Side-chain swaps in a minibinder against a DUF2267 domain-containing protein

The starting design is a 74-residue minibinder that rests its first and third helices against a mostly helical surface of a DUF2267 domain-containing protein from Streptosporangiaceae. All structures and effects described here are predictions, and real binding may differ.

Target sequence: MTTSVAHVHSIEHTIHTTNRWLNHLSEAIGTSDREFVHGLLRTWLHAVRDALTVQASAHFAAQLPDLIRGIYYNGWNASAVPIRRDRQEFIDHFATSGRIAHSDVPKLAPLVTEFLCRELSEPVVKQALAQLPQDVRALLRPKAMAGTG

Starting binder sequence: NDDDGGGDDDEELSEFVRSIMKDNYDNESKYLLSTGDPEIVAAVRALQASDDSLESKHSELLKLWPIIEELALQ

In silico complex, binder last:
């Protein structure tokens, strides 16, 4: 029955945080297409989620804002993970799921990674990606942030 | 903050985010009910019957995910 004032403010904070994330990612990608931005974020989250063990996935998810964590977990089949994909298989899956050209995956996926590093922190994202095969990590690594201390 | 020029964009984005939240809530509810776990099913049914806002219900539903993660480890 009763929802506290603190609980209500937490929910409003979650919506505002999600708005900010989608706006910032829109700017990073260079588009105002909200459905594309959401779909790209969802695709990145799901592709990484499915490559992680249940424990690693839960650890990363705990760092996400509530609504983003909901997006992350949507459609998760925990009994099927981790799904192992080499670089090309990862690109194929990402492109199909995101409804983008295969050639766009190496261009767009690093931008999402860079965005997530800014919103969460570089150590959080790097730790999650450490679970992935080296070729997939290289695919996702932000080009502009290589060698940044 | 900006003047009223940002109001329309904020309202449209908020509606978009709420539609994402509704979709998440519906899908997650279905998944959680499918587990058949009596405590999970009771909790989800209580949320479905509640007069609380979608935002409040979604927040409460997300608290059930640690249980799902534990079940997946079996």
């Amino acid at each position: 029955m009763t929802t506290s004032v603190a609980h209500v403010h937490s929910i409003e904070h979650t919506i505002h945080t999600t708005n900010r994330w989608l706006n910032h990612l829109s700017e990073a990608i260079g588009t105002s297409d909200r459905e594309f931005v959401h779909g790209l974020l969802r695709t990145w989250l799901h592709a990484v989620r499915d490559a992680l063990t249940v424990q690693a996935s839960a650890h990363f998810a705990a760092q996400l804002p509530d609504l983003i964590r909901g997006i992350y977990y949507n459609g998760w089949n925990a009994s099927a993970v981790p799904i192992r994909r080499d670089r090309q298989e990862f690109i194929d899956h990402f492109a199909t799921s995101g409804r983008i050209a295969h050639s766009d995956v190496p261009k767009l996926a690093p931008l999402v990674t860079e965005f997530l590093c800014r919103e969460l922190s570089e150590p959080v994202v790097k730790q999650a990606l450490a679970q992935l095969p080296q070729d997939v990590r290289a695919l996702l690594r932000p080009k502009a942030m290589a060698g940044t201390g | 903050n900006d003047d009223d020029g940002g109001g329309d964009d904020d309202e449209e984005l908020s509606e978009f985010v709420r539609s994402i939240m509704k979709d998440n809530y519906d899908n997650e509810s279905k998944y959680l009910l499918s587990t058949g776990d009596p405590e999970i099913v009771a909790a989800v049914r209580a949320l479905q019957a509640s007069d609380d806002s979608l935002e409040s219900k979604h927040s409460e539903l997300l608290k059930l995910w640690p249980i799902i993660e534990e079940l997946a480890l079996q």

On binder helix 1, F16 lies against target L22, R34, E35 and H38, while E12 forms a salt bridge with target R34 and S14 hydrogen-bonds to target N19. Binder L13, V17, I20 and M21 add a nonpolar stripe. On helix 3, binder W65 and E69 meet target Y73 and W76. Each candidate swaps binder residues in the parent sequence, meaning the best design so far.

What D to N at position 52 does to predicted binding is leave it about as it is. Neither version of this loop residue holds a contact with the target. Binder E12 loses its salt bridge to target R34 at no evident net cost, and the parent sequence stays.

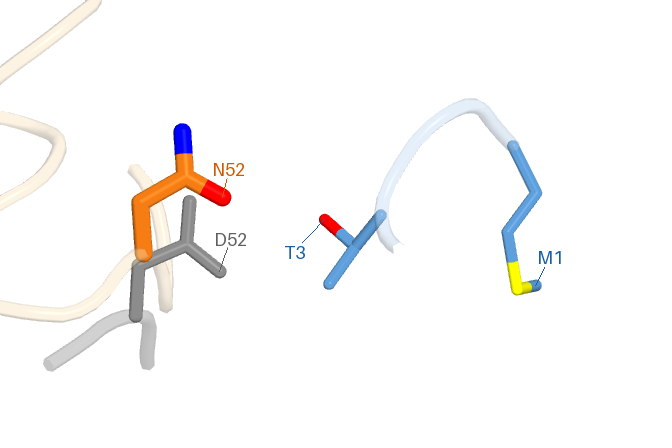
D to N at position 52, with the old side chain in gray, the new in orange and target M1 and T3 in blue. Only one of the repeated predictions is pictured each time, with dashes for its possible hydrogen bonds; only those that persist from model to model count as bonds in the text.

D to E at position 9, when placed in the parent sequence, leaves modelled binding roughly where it was. Both acids lack a stable partner at this helix 1 site, although binder E69 loses touch with target W76. The swap is not kept.

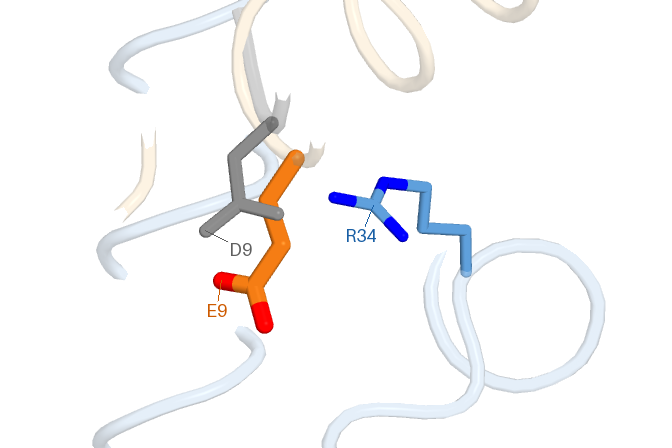
D to E at position 9, with target R34.

The variant with I to V at position 68 is predicted to gain a great deal of affinity. On helix 3, I68 has no lasting target contact, and the smaller valine only grazes target W76 and A78. Removing a carbon may let the helix settle more comfortably, but such light contacts do not explain so large a gain. This candidate becomes the parent sequence.

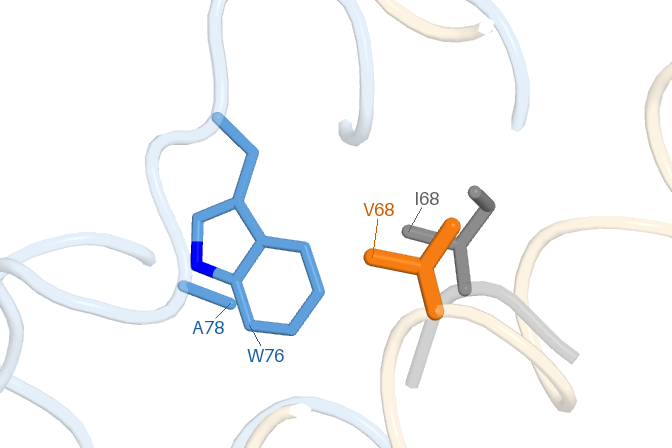
I to V at position 68, with target W76 and A78.

Given E to R at position 28, the candidate is expected to fall far short of the parent sequence in binding. The helix 1 glutamate brushes target G70, Y73 and N74, whereas arginine brushes only G70, and binder E69 parts from target V54. A longer, positively charged side chain may fit poorly beside this target loop. The swap is dropped.

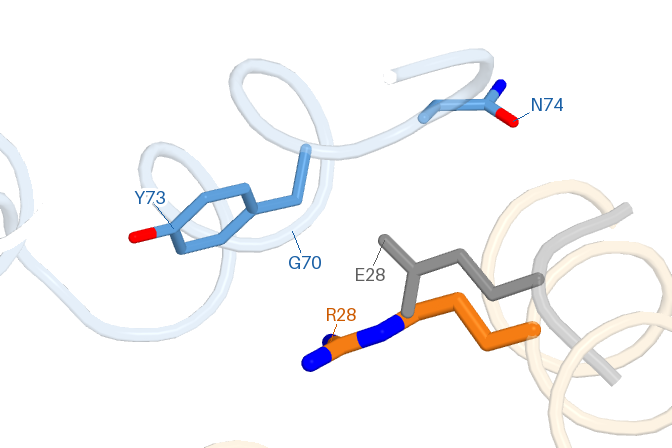
E to R at position 28, with target G70, Y73 and N74.

Together, F to Q at position 16 and L to Y at position 62 greatly weaken predicted binding. Glutamine removes the aromatic ring from target L22, R34, E35 and H38, while tyrosine adds bulk where leucine meets target D66 and R69. The candidate cannot be placed reliably on the target, so its contacts are unknown, and neither swap is kept.

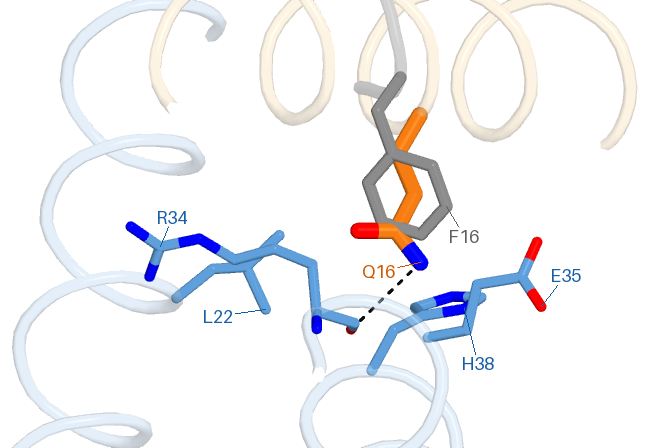
F to Q at position 16, with target L22, R34, E35 and H38.

F to W at position 16 and E to M at position 55, placed in the parent sequence, shift computed binding sharply for the worse. The first enlarges the ring beside target L22 and H38, and the second removes a helix 3 charge beside target I11. No dependable bound structure emerges to show which matters, and both are discarded.

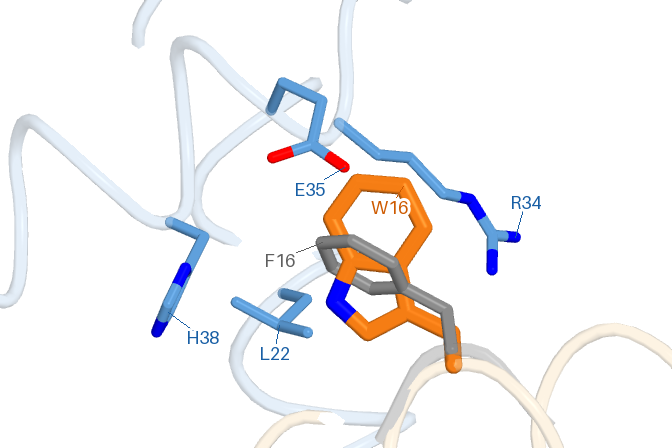
F to W at position 16, with target L22, R34, E35 and H38.

The variant with I to M at position 20 and E to D at position 69 is predicted to lose much of its affinity. In the parent sequence, I20 touches target H38 and I71, and E69 lies along target V54, A58 and W76 while hydrogen-bonding to target Y73. Methionine is more flexible and aspartate has less reach, but their placement is too uncertain to identify a cause. The parent sequence stands.

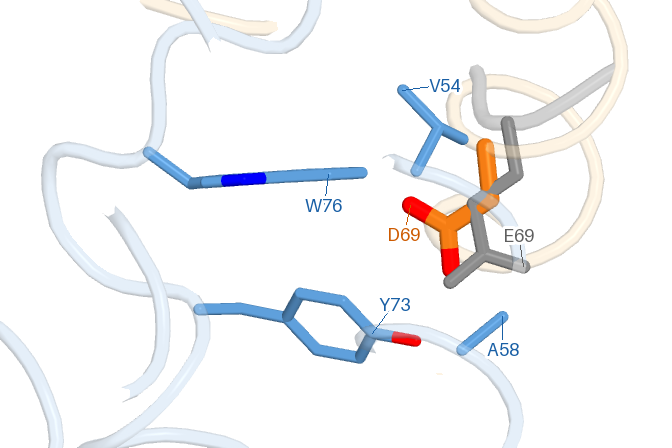
E to D at position 69, overlaid on the parent pose, with target V54, A58, Y73 and W76.

Given E to P at position 12, the candidate is expected to bind less well than the parent sequence. Proline keeps the backbone hydrogen bond to target R34 but cannot form the salt bridge. The missing charge pair may account for the loss, as may proline's constraint on the helix. The swap is set aside.

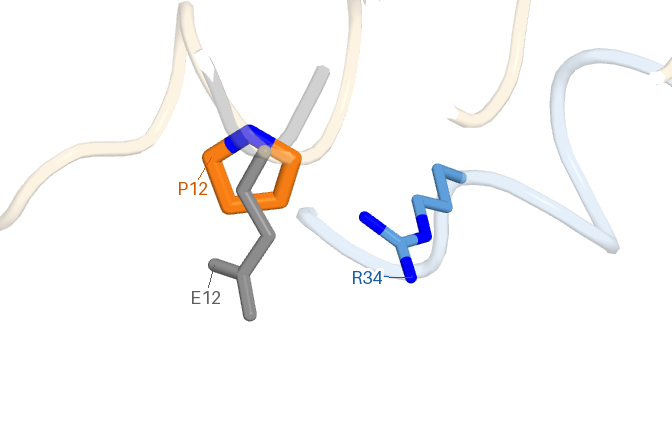
E to P at position 12, with target R34.

What I to T at position 20 and S to L at position 59 do to modelled binding is weaken it severely. The smaller, more polar threonine keeps target H38 but loses I71. Leucine trades serine's faint contact with target D66 for I11 and T14. Although hydrogen bonds appear elsewhere, binder W65 and E69 both leave target W76, suggesting that helix 3 shifts unfavorably. Neither swap is retained.

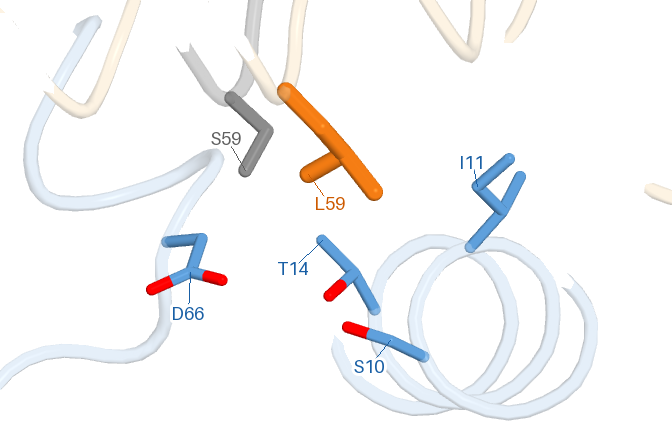
S to L at position 59, with target S10, I11, T14 and D66.

V to T at position 17 and N to L at position 24, when placed in the parent sequence, shift predicted binding favorably. Threonine, similar in shape to valine, stays against target I15 and T18 and adds a hydrogen bond to target N19. Leucine gives up a hydrogen bond to target N74 but nestles against G70, I71 and N74. Either change could supply the gain, and both are carried forward.

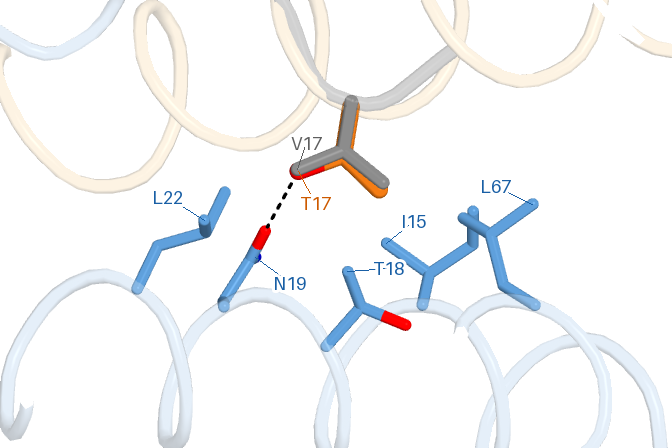
V to T at position 17, with target I15, T18, N19, L22 and L67.

The variant with Y to Q at position 31 and E to A at position 69 gains computed affinity. Where tyrosine only skims target W76, glutamine hydrogen-bonds to the backbone of target G75 and W76, a pairing that suits an amide beside a loop. Alanine retains target W76 but gives up V54, A58 and the bond to Y73. The two contributions cannot be separated, and the pair enters the parent sequence.

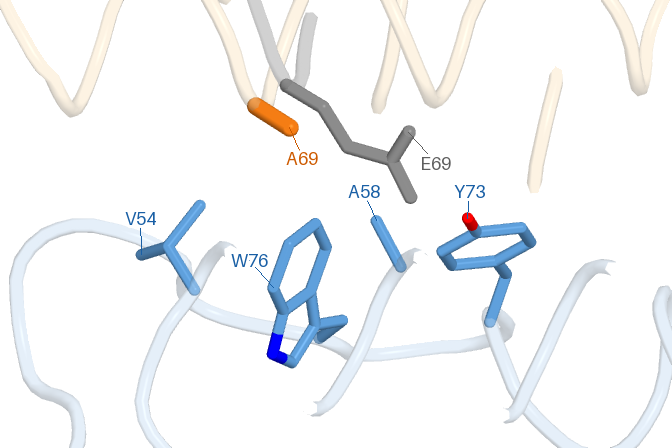
E to A at position 69, with target V54, A58, Y73 and W76.

Given F to H at position 16 and T to Q at position 17, the candidate is expected to bind far more weakly than the parent sequence. A smaller, polar ring replaces the one against target L22 and H38, and a longer side chain replaces the threonine fitted to target I15, T18 and N19. Either could disturb helix 1, but no trustworthy arrangement is available to check. Both are rejected.

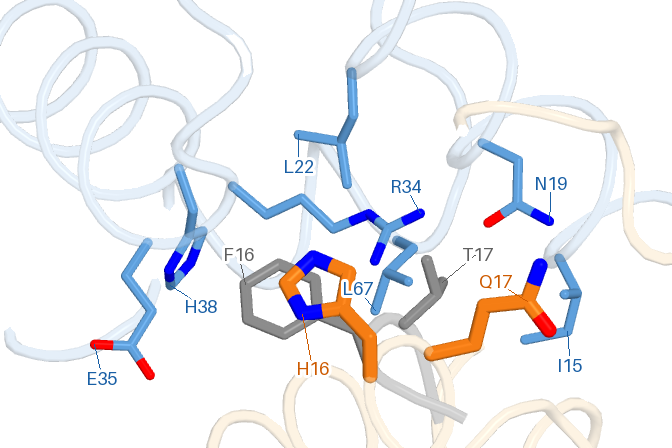
F to H at position 16 and T to Q at position 17, overlaid on the parent pose, with target residues including I15, N19, L22 and H38.

Combining R to D at position 18 with A to L at position 69 weakens predicted binding greatly. Arginine rests on target I15, which the short aspartate hardly reaches. Leucine meets target V54 and A58 instead of W76, and binder S59 loses its hydrogen bond to target D66. Lost contact on either helix may be responsible, and the parent sequence is unchanged.

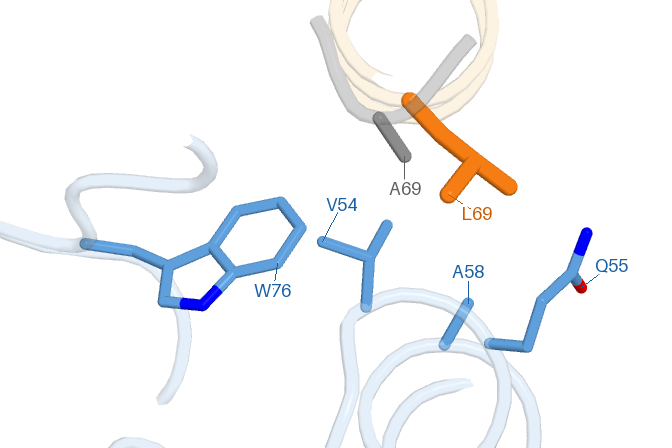
A to L at position 69, with target V54, Q55, A58 and W76.

L to H at position 13 and T to I at position 17 leave modelled binding about where it was. Histidine keeps target R34 but loses N19, while isoleucine keeps target I15 and T18 without the hydrogen bond to N19. This suggests that a branched shape at position 17 matters more than that bond. The swaps are not adopted.

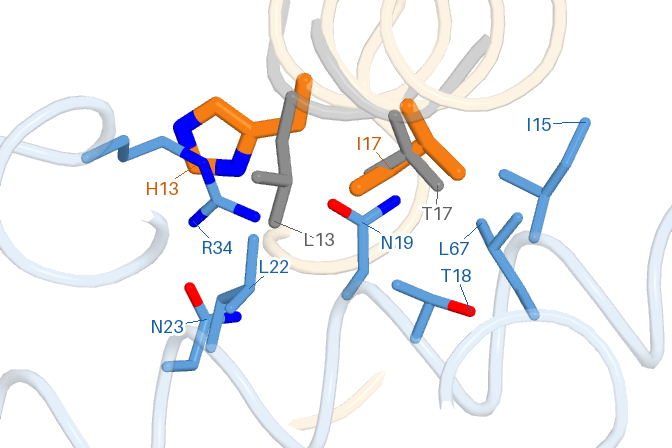
L to H at position 13 and T to I at position 17, with target residues including I15, T18, N19 and R34.

The variant with L to I at position 24 and L to M at position 62 is predicted to keep roughly the affinity of the parent sequence. Isoleucine holds target G70, I71 and N74 but releases L67, which binder I20 picks up. Methionine stays on target G70 and exchanges D66 for R69. These conservative swaps appear simply to redistribute contact, and neither is kept.

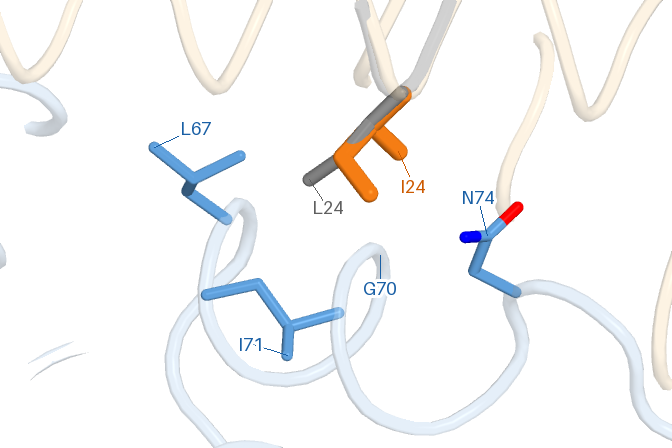
L to I at position 24, with target L67, G70, I71 and N74.

Given S to N at position 14 and F to W at position 16, the candidate is expected to bind about as well as the parent sequence, which stays. Asparagine preserves the hydrogen bond to target N19 and also touches I15. Tryptophan keeps phenylalanine's partners and adds a hydrogen bond to target E35. The earlier loss with tryptophan may therefore reflect the accompanying methionine at position 55 or the different background.

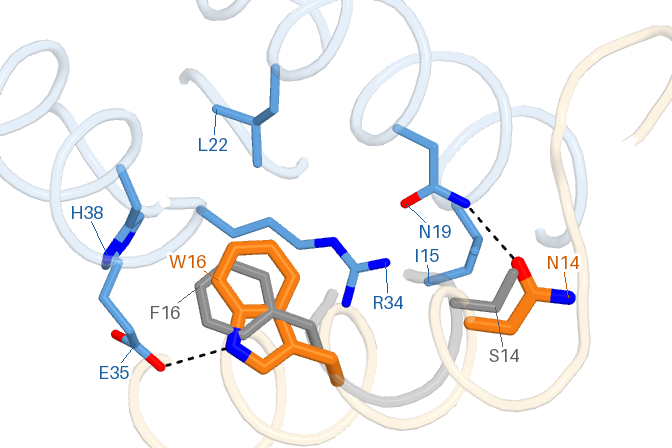
S to N at position 14 and F to W at position 16, with target I15, N19, L22, R34, E35 and H38.

What T to N at position 17 and E to F at position 55 do to computed binding is weaken it sharply. Asparagine still bonds to target N19 but leaves I15 and T18 for L67. Phenylalanine replaces glutamate's hydrogen bonds to target T14 with nonpolar contact at I11 and I15, and binder R18 and E28 also lose contacts. Either swap could be the cause, and both are dropped.

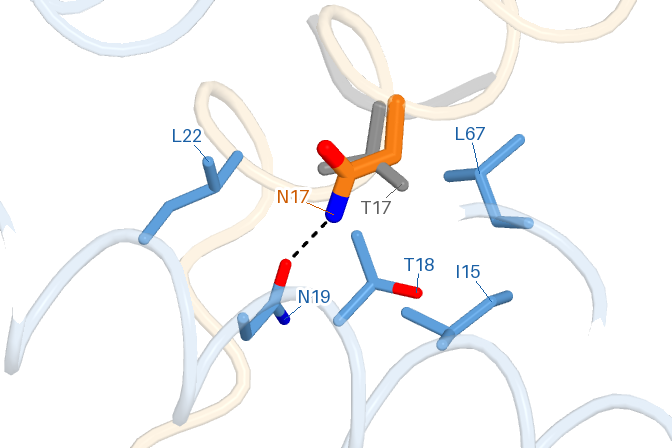
T to N at position 17, with target I15, T18, N19, L22 and L67.

E to Q at position 28 and E to A at position 55, placed in the parent sequence, leave predicted binding essentially unchanged. Glutamine stays beside target N74 and now hydrogen-bonds to the backbone of target G70. Alanine forfeits the bonds to target T14 and touches I11, so those bonds seem dispensable or are compensated. The parent sequence is retained.

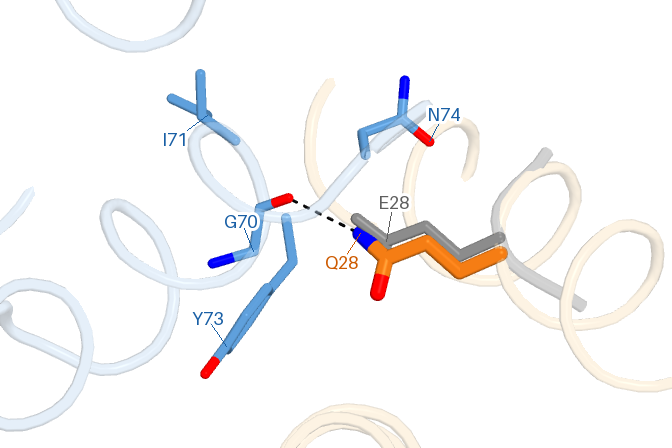
E to Q at position 28, with target G70, I71, Y73 and N74.

The best design overall carries V to T at position 17, N to L at position 24, Y to Q at position 31, I to V at position 68 and E to A at position 69. It is predicted to bind far better than the start, and its interface is modelled with confidence.

Final binder sequence: NDDDGGGDDDEELSEFTRSIMKDLYDNESKQLLSTGDPEIVAAVRALQASDDSLESKHSELLKLWPIVAELALQ

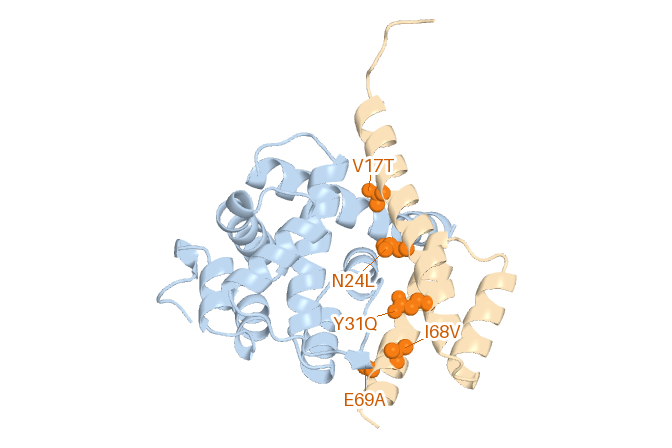
The final complex, with the target in pale blue, the binder in pale orange and side chains that differ from the start as orange spheres.

On binder helix 1, the predictions favor a large aromatic residue at position 16 against target L22, R34, E35 and H38, and a beta-branched residue such as threonine or isoleucine at position 17 against target I15 and T18. They also favor isoleucine at position 20 by target H38, and leucine or isoleucine at position 24 over target G70 and I71. Around this core, the preferred residues are polar: glutamate at position 12 for target R34, a hydrogen-bonding residue at position 14 for target N19, and glutamine at position 31 for the target's loop backbone. On helix 3, they favor the small V68 and A69 near target W76, with binder W65 and L73 providing contacts that no swap tests.

The clearest things to avoid are arginine at position 28 and proline at position 12, each of which lowers predicted binding alone. Glutamine or histidine at position 16, amides at position 17, replacements for I20, large nonpolar residues at position 55, and aspartate or leucine at position 69 also accompany large predicted losses, but only in paired swaps, so their individual costs remain uncertain.